Designing a minibinder for tRNA-specific adenosine deaminase

Target, tRNA-specific adenosine deaminase: MREHCRDEFWMRHALTLSSYAEAEGEVPVGAVLVLNENILGEGWNRSIGHHDPTAHAEIIALRHAGRKIGNYRLLNTVMYVTLEPCVMCAGAMIHSRIRRLVFGAYDAKTGAAGSLLDVLGHPGMNHHMMLTSGLLSQACSAQLRVFFRHRRAQKSTALPGGKNASVQRTTIRK

Starting minibinder: QNHFNEPGKSYEDQLYDFLHAAYMAYKEKDPEKRRELLREVYQEAREASGNSEEAIQDLKELIEEFSPKLYKVFIEAIQ

Computed backbone of the complex, before any changes:
């Protein structure tokens, strides 16, 4: 009961962070890394604006937390992320030794926490975290659907010949 | 059923908005400013609910469920 209230609170916080990504024209994914009642790191998707294929919400949150505590081992922490992590982020969380992952929307195409792959559950991994999937999944999914609907509408009105195509990219994150 | 006054948001969404505001106030390091911010959260919740005792009790219960430490500081601030 208390764990559910805390999980919902933190996922709602992650959803707020994802709206910052959306406002910047990024795929709306947000993440927060928590220890007890404290935020250790926050992130939202910034791959396009940073020109960085690794600038996913989870990676940014892990980097912020590592700098804050002075250690790459983020023991006893919980990651809340609005979208199922890809293989890159799953690997980063394993390296970070986080205790638990909570994610919202499933990602059939790139999800590495059970949808496309199960990297987190592979018995050969040297760290296994607890997993809670699908928390507020409808709200997390709805935000993504709205974003991609708008992106498709923008592309359908673009001039033939790719005006601005070389400087504007639609990132299909995760 | 209890209501808050923000159109387009569910009662539960608004309860979590007030919880979030209480959490942010609680993280203020200056004890006097923290107390004032928590009182503001309480007053805003009372105004939004039309002084509904049930809505305020629901908020208090949600705060306590989230964090007994925050709850204690919140209750002390609004007395």
């Amino acid at each position: 009961m208390r764990e559910h209230c805390r999980d919902e609170f933190w996922m709602r916080h992650a959803l707020t962070l994802s709206s910052y990504a959306e406002a910047e024209g990024e795929v709306p994914v947000g993440a927060v890394l928590v220890l007890n009642e404290n935020i250790l790191g926050e992130g939202w998707n910034r791959s396009i604006g940073h020109h960085d294929p690794t600038a996913h919400a989870e990676i940014i949150a892990l980097r912020h937390a590592g700098r804050k505590i002075g250690n790459y081992r983020l023991l006893n922490t919980v990651m809340y992320v609005t979208l199922e992590p890809c293989v890159m982020c799953a690997g980063a969380m394993i390296h970070s030794r986080i205790r638990r992952l909570v994610f919202g929307a499933y990602d059939a195409k790139t999800g590495a926490a059970g949808s496309l792959l199960d990297v987190l559950g592979h018995p050969g991994m040297n760290h296994h975290m607890m997993l809670t999937s699908g928390l507020l999944s409808q709200a997390c999914s709805a935000q993504l659907r709205v974003f991609f609907r708008h992106r498709r509408a923008q592309k359908s009105t673009a001039l033939p010949g790719g005006k601005n195509a070389s400087v504007q990219r639609t990132t299909i994150r995760k | 059923q209890n209501h808050f006054n923000e159109p387009g948001k569910s009662y539960e969404d608004q309860l979590y908005d007030f919880l979030h505001a209480a959490y942010m106030a609680y993280k203020e390091k200056d004890p006097e400013k923290r107390r004032e911010l928590l009182r503001e959260v309480y007053q805003e919740a009372r105004e939004a609910s039309g002084n509904s005792e049930e809505a305020i009790q629901d908020l208090k219960e949600l705060i306590e469920e989230f964090s007994p430490k925050l709850y204690k500081v919140f209750i002390e601030a609004i007395q």

All structures and changes in binding described here come from prediction, and none was measured.

The first mutant carries E65L, in the binder's third helix. E65 lies against M1, R2 and C5 of the target, and its backbone forms a hydrogen bond with R2. With this replacement, predicted binding improves. L65 keeps the same neighbors and the backbone bond, which needs no particular side chain. Leucine probably suits the nonpolar surfaces of M1 and C5 better than a carboxylate, which is costly to withdraw from water. This mutant becomes the current lead.

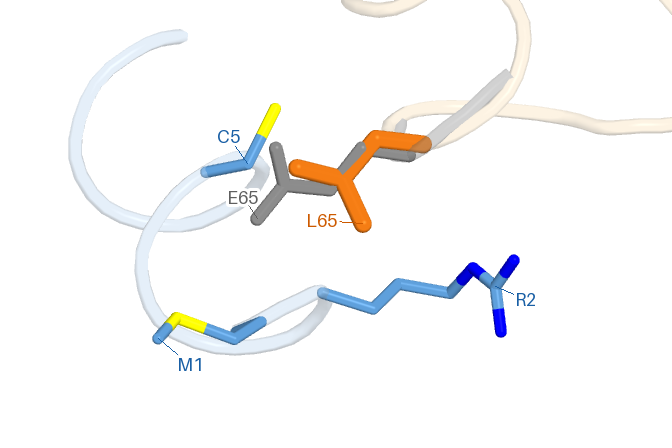
E65L beside target M1, R2 and C5, with the old side chain in gray, the new one in orange and the target's residues in blue. These views use one predicted model apiece and draw its polar contacts as dashes; some don't hold up in repeat predictions, and the text doesn't count them.

In the binder's first helix, H20 rests on target F9 and makes a hydrogen bond to target H13. Once the H20I mutant is considered, binding is expected to decrease relative to the current lead. Isoleucine still reaches F9, but it has no polar group to offer H13, and the loss of that bond is the likely cause. H20 stays.

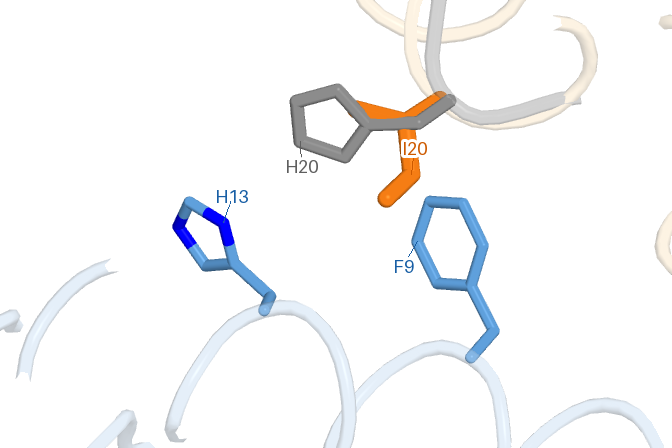
H20I with target F9 and H13.

L38, in the binder's second helix, has no lasting contact with the target. Where L38F is made, predicted affinity is essentially preserved. Phenylalanine finds no partner on the target either, so its larger surface apparently adds nothing. The replacement is not kept.

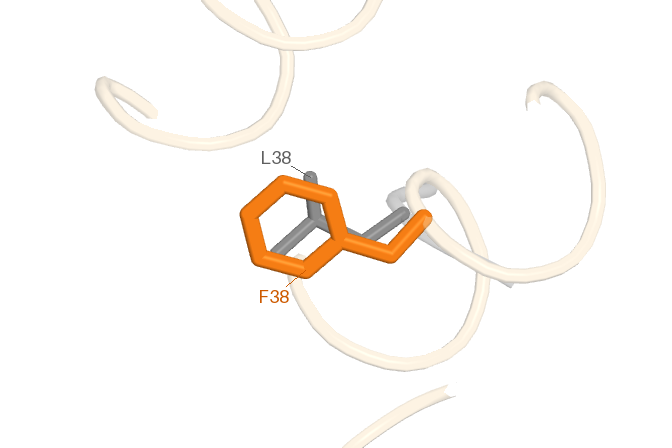
L38F, with no target residue near enough to draw.

The next replacement is S67D, in the loop after the binder's third helix, where serine forms a hydrogen bond with target E37. Predicted binding suffers greatly. D67 holds no steady contact with the target. A serine hydroxyl can donate a hydrogen bond to glutamate, whereas an ionized aspartate cannot and carries the same charge, so an attraction has probably become a repulsion. The lead retains S67.

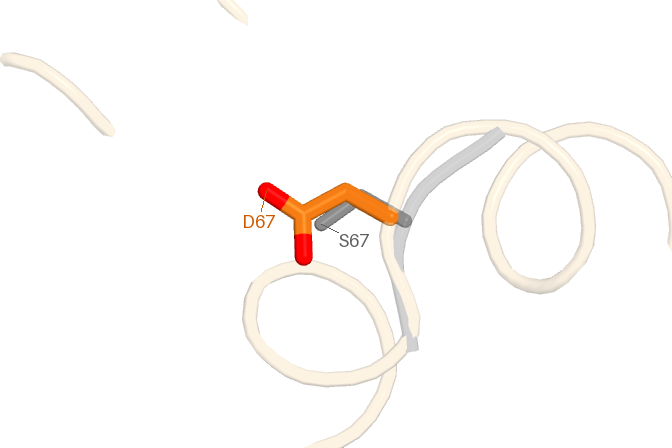
S67D, with the old binder laid onto the new pose and no target residue near enough to draw.

Another mutant combines Y16R and L65Q. Y16, in the binder's first helix, lies across target E8, F9 and R12, while L65 covers target M1, R2 and C5. Binding is expected to fall far below that of the current lead. No reliable arrangement of the complex emerges, so new contacts cannot be assigned. Trading nonpolar surface for polar groups at both sites may be responsible, but the effects of the two replacements cannot be separated. Neither is kept.

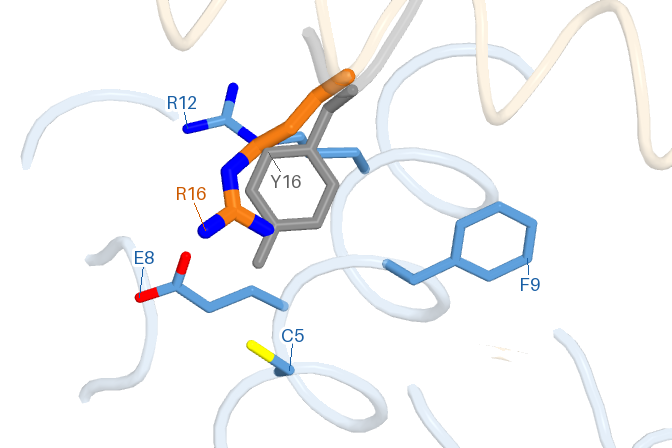
Y16R with target C5, E8, F9 and R12.

Y16W replaces the same tyrosine, the one spanning target E8, F9 and R12, with a larger aromatic residue. Modelled affinity holds at about the same level. Tryptophan maintains those contacts and extends to target C5. Either ring appears to cover this patch adequately, and the extra reach brings no evident advantage. Y16 remains in the lead.

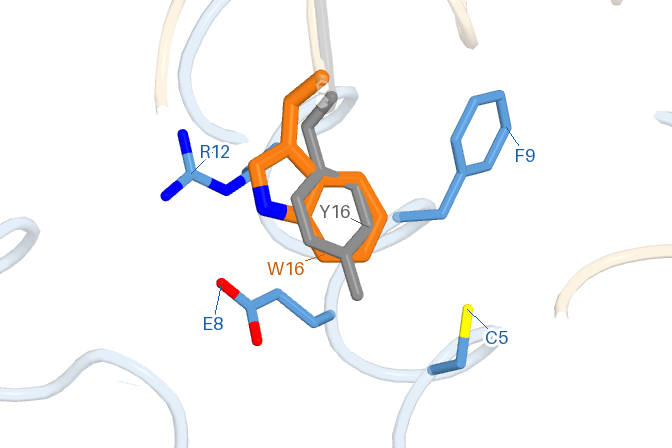
Y16W with target C5, E8, F9 and R12.

Farther along the first helix, binder Y23 nestles against target F9 and W10 and forms a hydrogen bond with the backbone of target E37. In the case of Y23D, predicted binding suffers severely. Aspartate makes no lasting contact, the binder shifts on the target, and the hydrogen bonds from binder H20 to target H13 and from binder S67 to target E37 disappear. The tyrosine seems to anchor the whole arrangement, a task for which a short, charged side chain is poorly suited. The mutant is set aside.

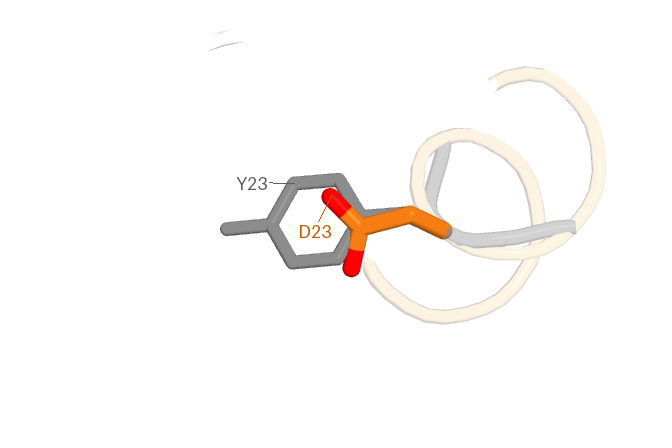
Y23D, with the old binder laid onto the new pose and no target residue near enough to draw.

E12R and M24F are introduced together in the binder's first helix. E12 sits near the like charge of target E8, and M24 has no steady target contact. For this mutant, binding is expected to increase relative to the current lead. Binder R12 forms a salt bridge with E8, although it also approaches the positive charge of the target's own R12. F24 settles against target H13 and I39. Both the charge reversal and the added aromatic packing could help, but neither is tested alone, so the gain belongs to the pair. This mutant, which also carries L65, becomes the current lead.

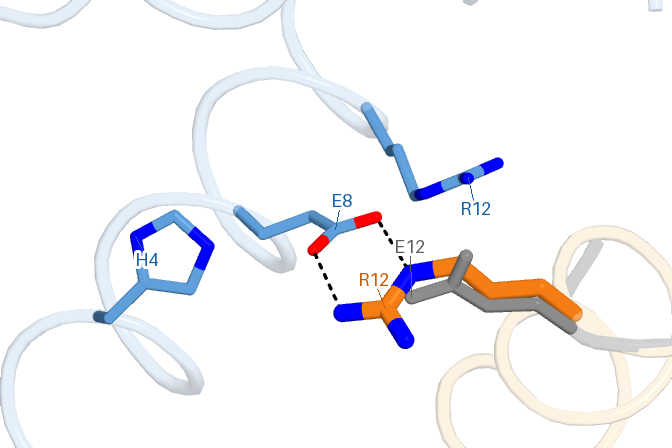
E12R with target H4, E8 and R12.

The next mutant shortens two binder glutamates through E6D and E64D. E6, in a loop, has no regular partner on the target, and E64, in the third helix, only grazes target R2. Where these replacements are made, predicted affinity is little changed. D6 remains out of contact, D64 forms a backbone hydrogen bond to R2, and binder F66 loses its packing against target C5. These small adjustments may offset each other or simply matter little. The lead is unchanged.

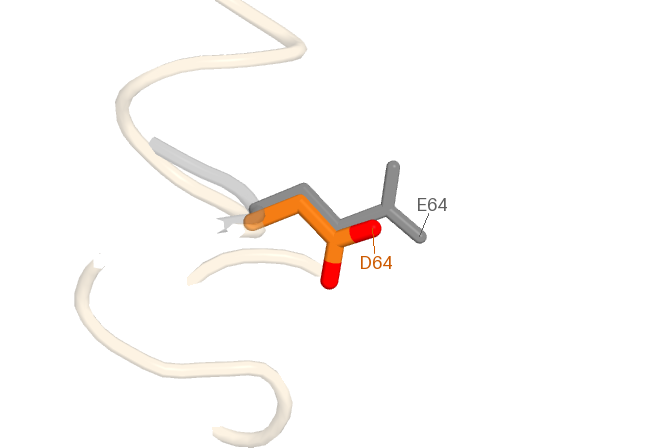
E64D, with no target residue near enough to draw.

D13E is paired with R35K. D13, in the binder's first helix, forms a salt bridge with target R12, while R35, in the second helix, makes no sustained target contact. Predicted binding is largely unaffected. E13 only brushes the target arginine, and K35 remains uninvolved. Both replacements conserve charge, which may explain why the loss of a distinct salt bridge is tolerated. Neither is carried forward.

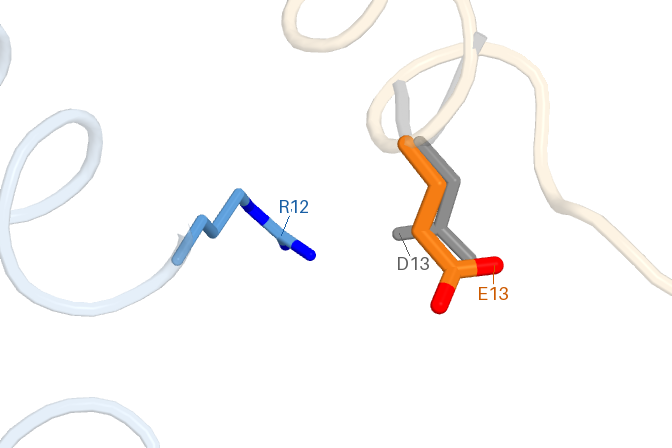
D13E with target R12.

I75, in the binder's fourth helix, does not steadily touch the target. With I75M, binding is expected to stay level with the current lead. Methionine also stays out of the interface, which probably accounts for the result. Elsewhere, binder H20 gains packing against target H13, without apparent benefit. I75 is retained.

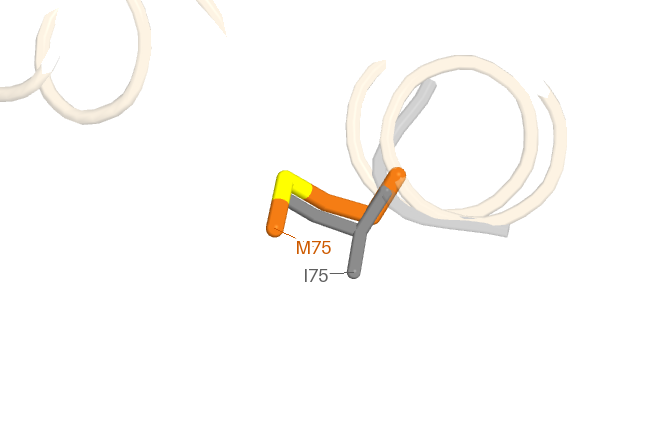
I75M, with no target residue near enough to draw.

D13Y puts an aromatic residue in place of the binder aspartate that pairs with target R12. Here predicted affinity slips. Tyrosine packs against the arginine, but the salt bridge is gone. Although aromatic rings can interact favorably with arginine, this site appears to prefer a negative charge. The lead keeps D13.

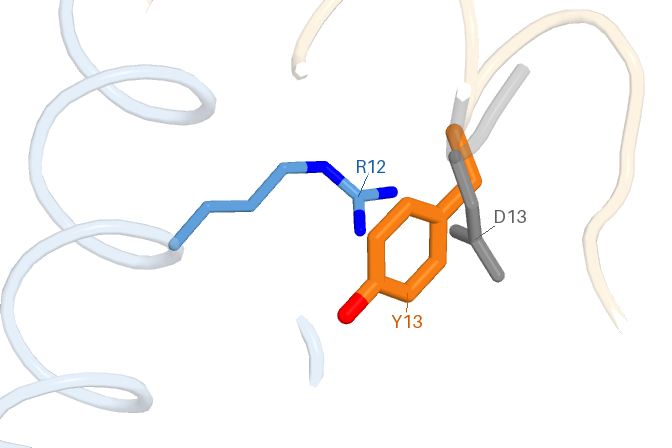
D13Y with target R12.

D13E is then made alone, lengthening the binder's salt-bridge partner for target R12 by one methylene group. Computed binding is about the same. Once more, glutamate makes only glancing contact with the arginine. Set beside the tyrosine mutant, this suggests that a nearby negative charge matters more than the exact geometry of the pair. The replacement is not adopted.

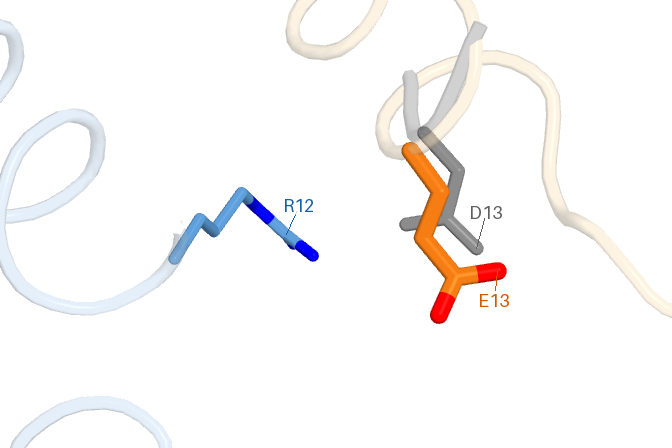
The single replacement D13E with target R12.

A further mutant joins E6D, at the binder loop position without a target partner, to D13E, at the aspartate bridging to target R12. Binding is expected to match that of the current lead closely. D6 again makes no steady contact, but this time E13 does form the salt bridge. Since the outcome is similar with or without a distinct bridge, charge again seems to be the important property. The lead stays as it is.

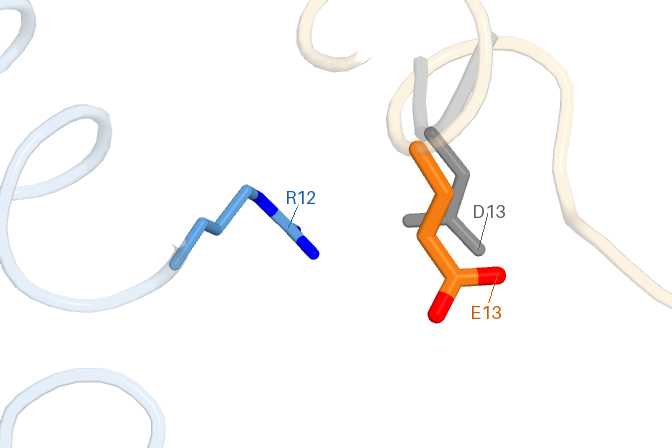
D13E, in the mutant that also carries E6D, with target R12.

R35K is next made by itself, at the second-helix position where the binder's arginine does not engage the target. Predicted affinity is roughly preserved. Lysine does not engage it either, and exchanging positive side chains outside the interface presumably changes little. R35 remains.

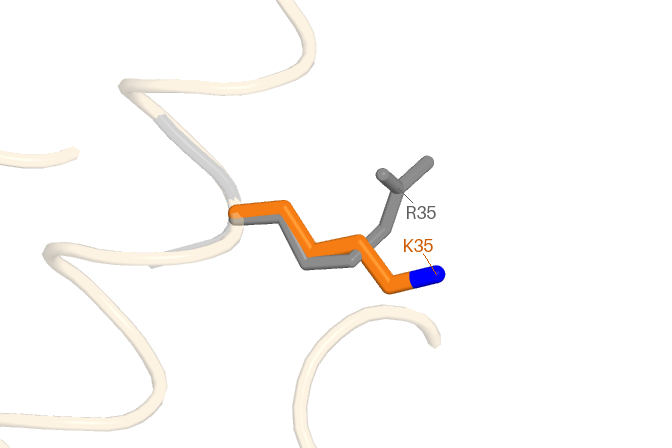
R35K, with no target residue near enough to draw.

D13P and K27E both alter the binder's first helix, where D13 pairs with target R12 and K27 makes a hydrogen bond to target N38. With these replacements, predicted binding suffers heavily. The complex has no dependable modelled structure, so any explanation is tentative. Proline removes the negative charge and may distort the helix. Glutamate at position 27 gives up a hydrogen-bond donor and could be repelled by target E37. Either or both could be responsible, and the mutant is discarded.

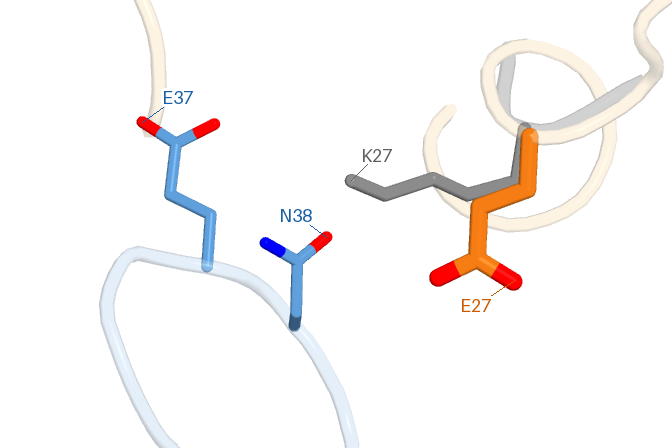
K27E with target E37 and N38, the mutant being laid onto the earlier design's pose.

The best design overall carries E12R, M24F and E65L. It is predicted to bind better than the starting minibinder, and its interface is modelled with confidence.

Its sequence is: QNHFNEPGKSYRDQLYDFLHAAYFAYKEKDPEKRRELLREVYQEAREASGNSEEAIQDLKELIELFSPKLYKVFIEAIQ

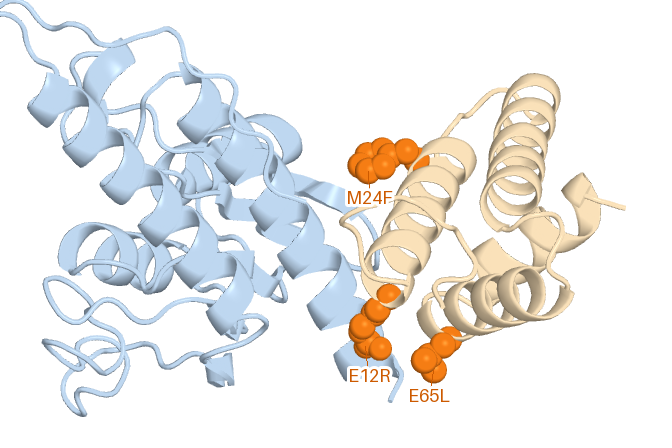
The whole final complex, with the target in pale blue, the binder in pale orange and the side chains that differ from the start as orange spheres.

For this target, the predictions favor a binder that covers F9 and its neighbors with aromatic and nonpolar side chains. Binder Y23 appears central, packing on target F9 and W10 while bonding to the backbone of E37. Position 16 accepts tyrosine or tryptophan, and position 20 does better with histidine, which bonds to target H13, than with isoleucine. Binder L19 and F66 also contact F9, and P68 rests on target R2, though none of these is varied. Against target M1, R2 and C5, leucine is preferred to glutamate at position 65.

Around this center, the predictions favor complementary polar groups: an acidic residue at binder position 13 for target R12, and serine at 67 to donate a hydrogen bond to target E37. Arginine at 12, facing target E8, and phenylalanine at 24, against target H13 and I39, are favored as a pair. Binder K27 supplies a bond to target N38, but its separate worth is unknown. The changes to avoid are aspartate at 23 or 67, removal of the polar group at 20 or the charge at 13, and the combinations Y16R with L65Q and D13P with K27E. The replacements tried outside the interface, at binder positions 6, 35, 38 and 75, offer no clear predicted gain.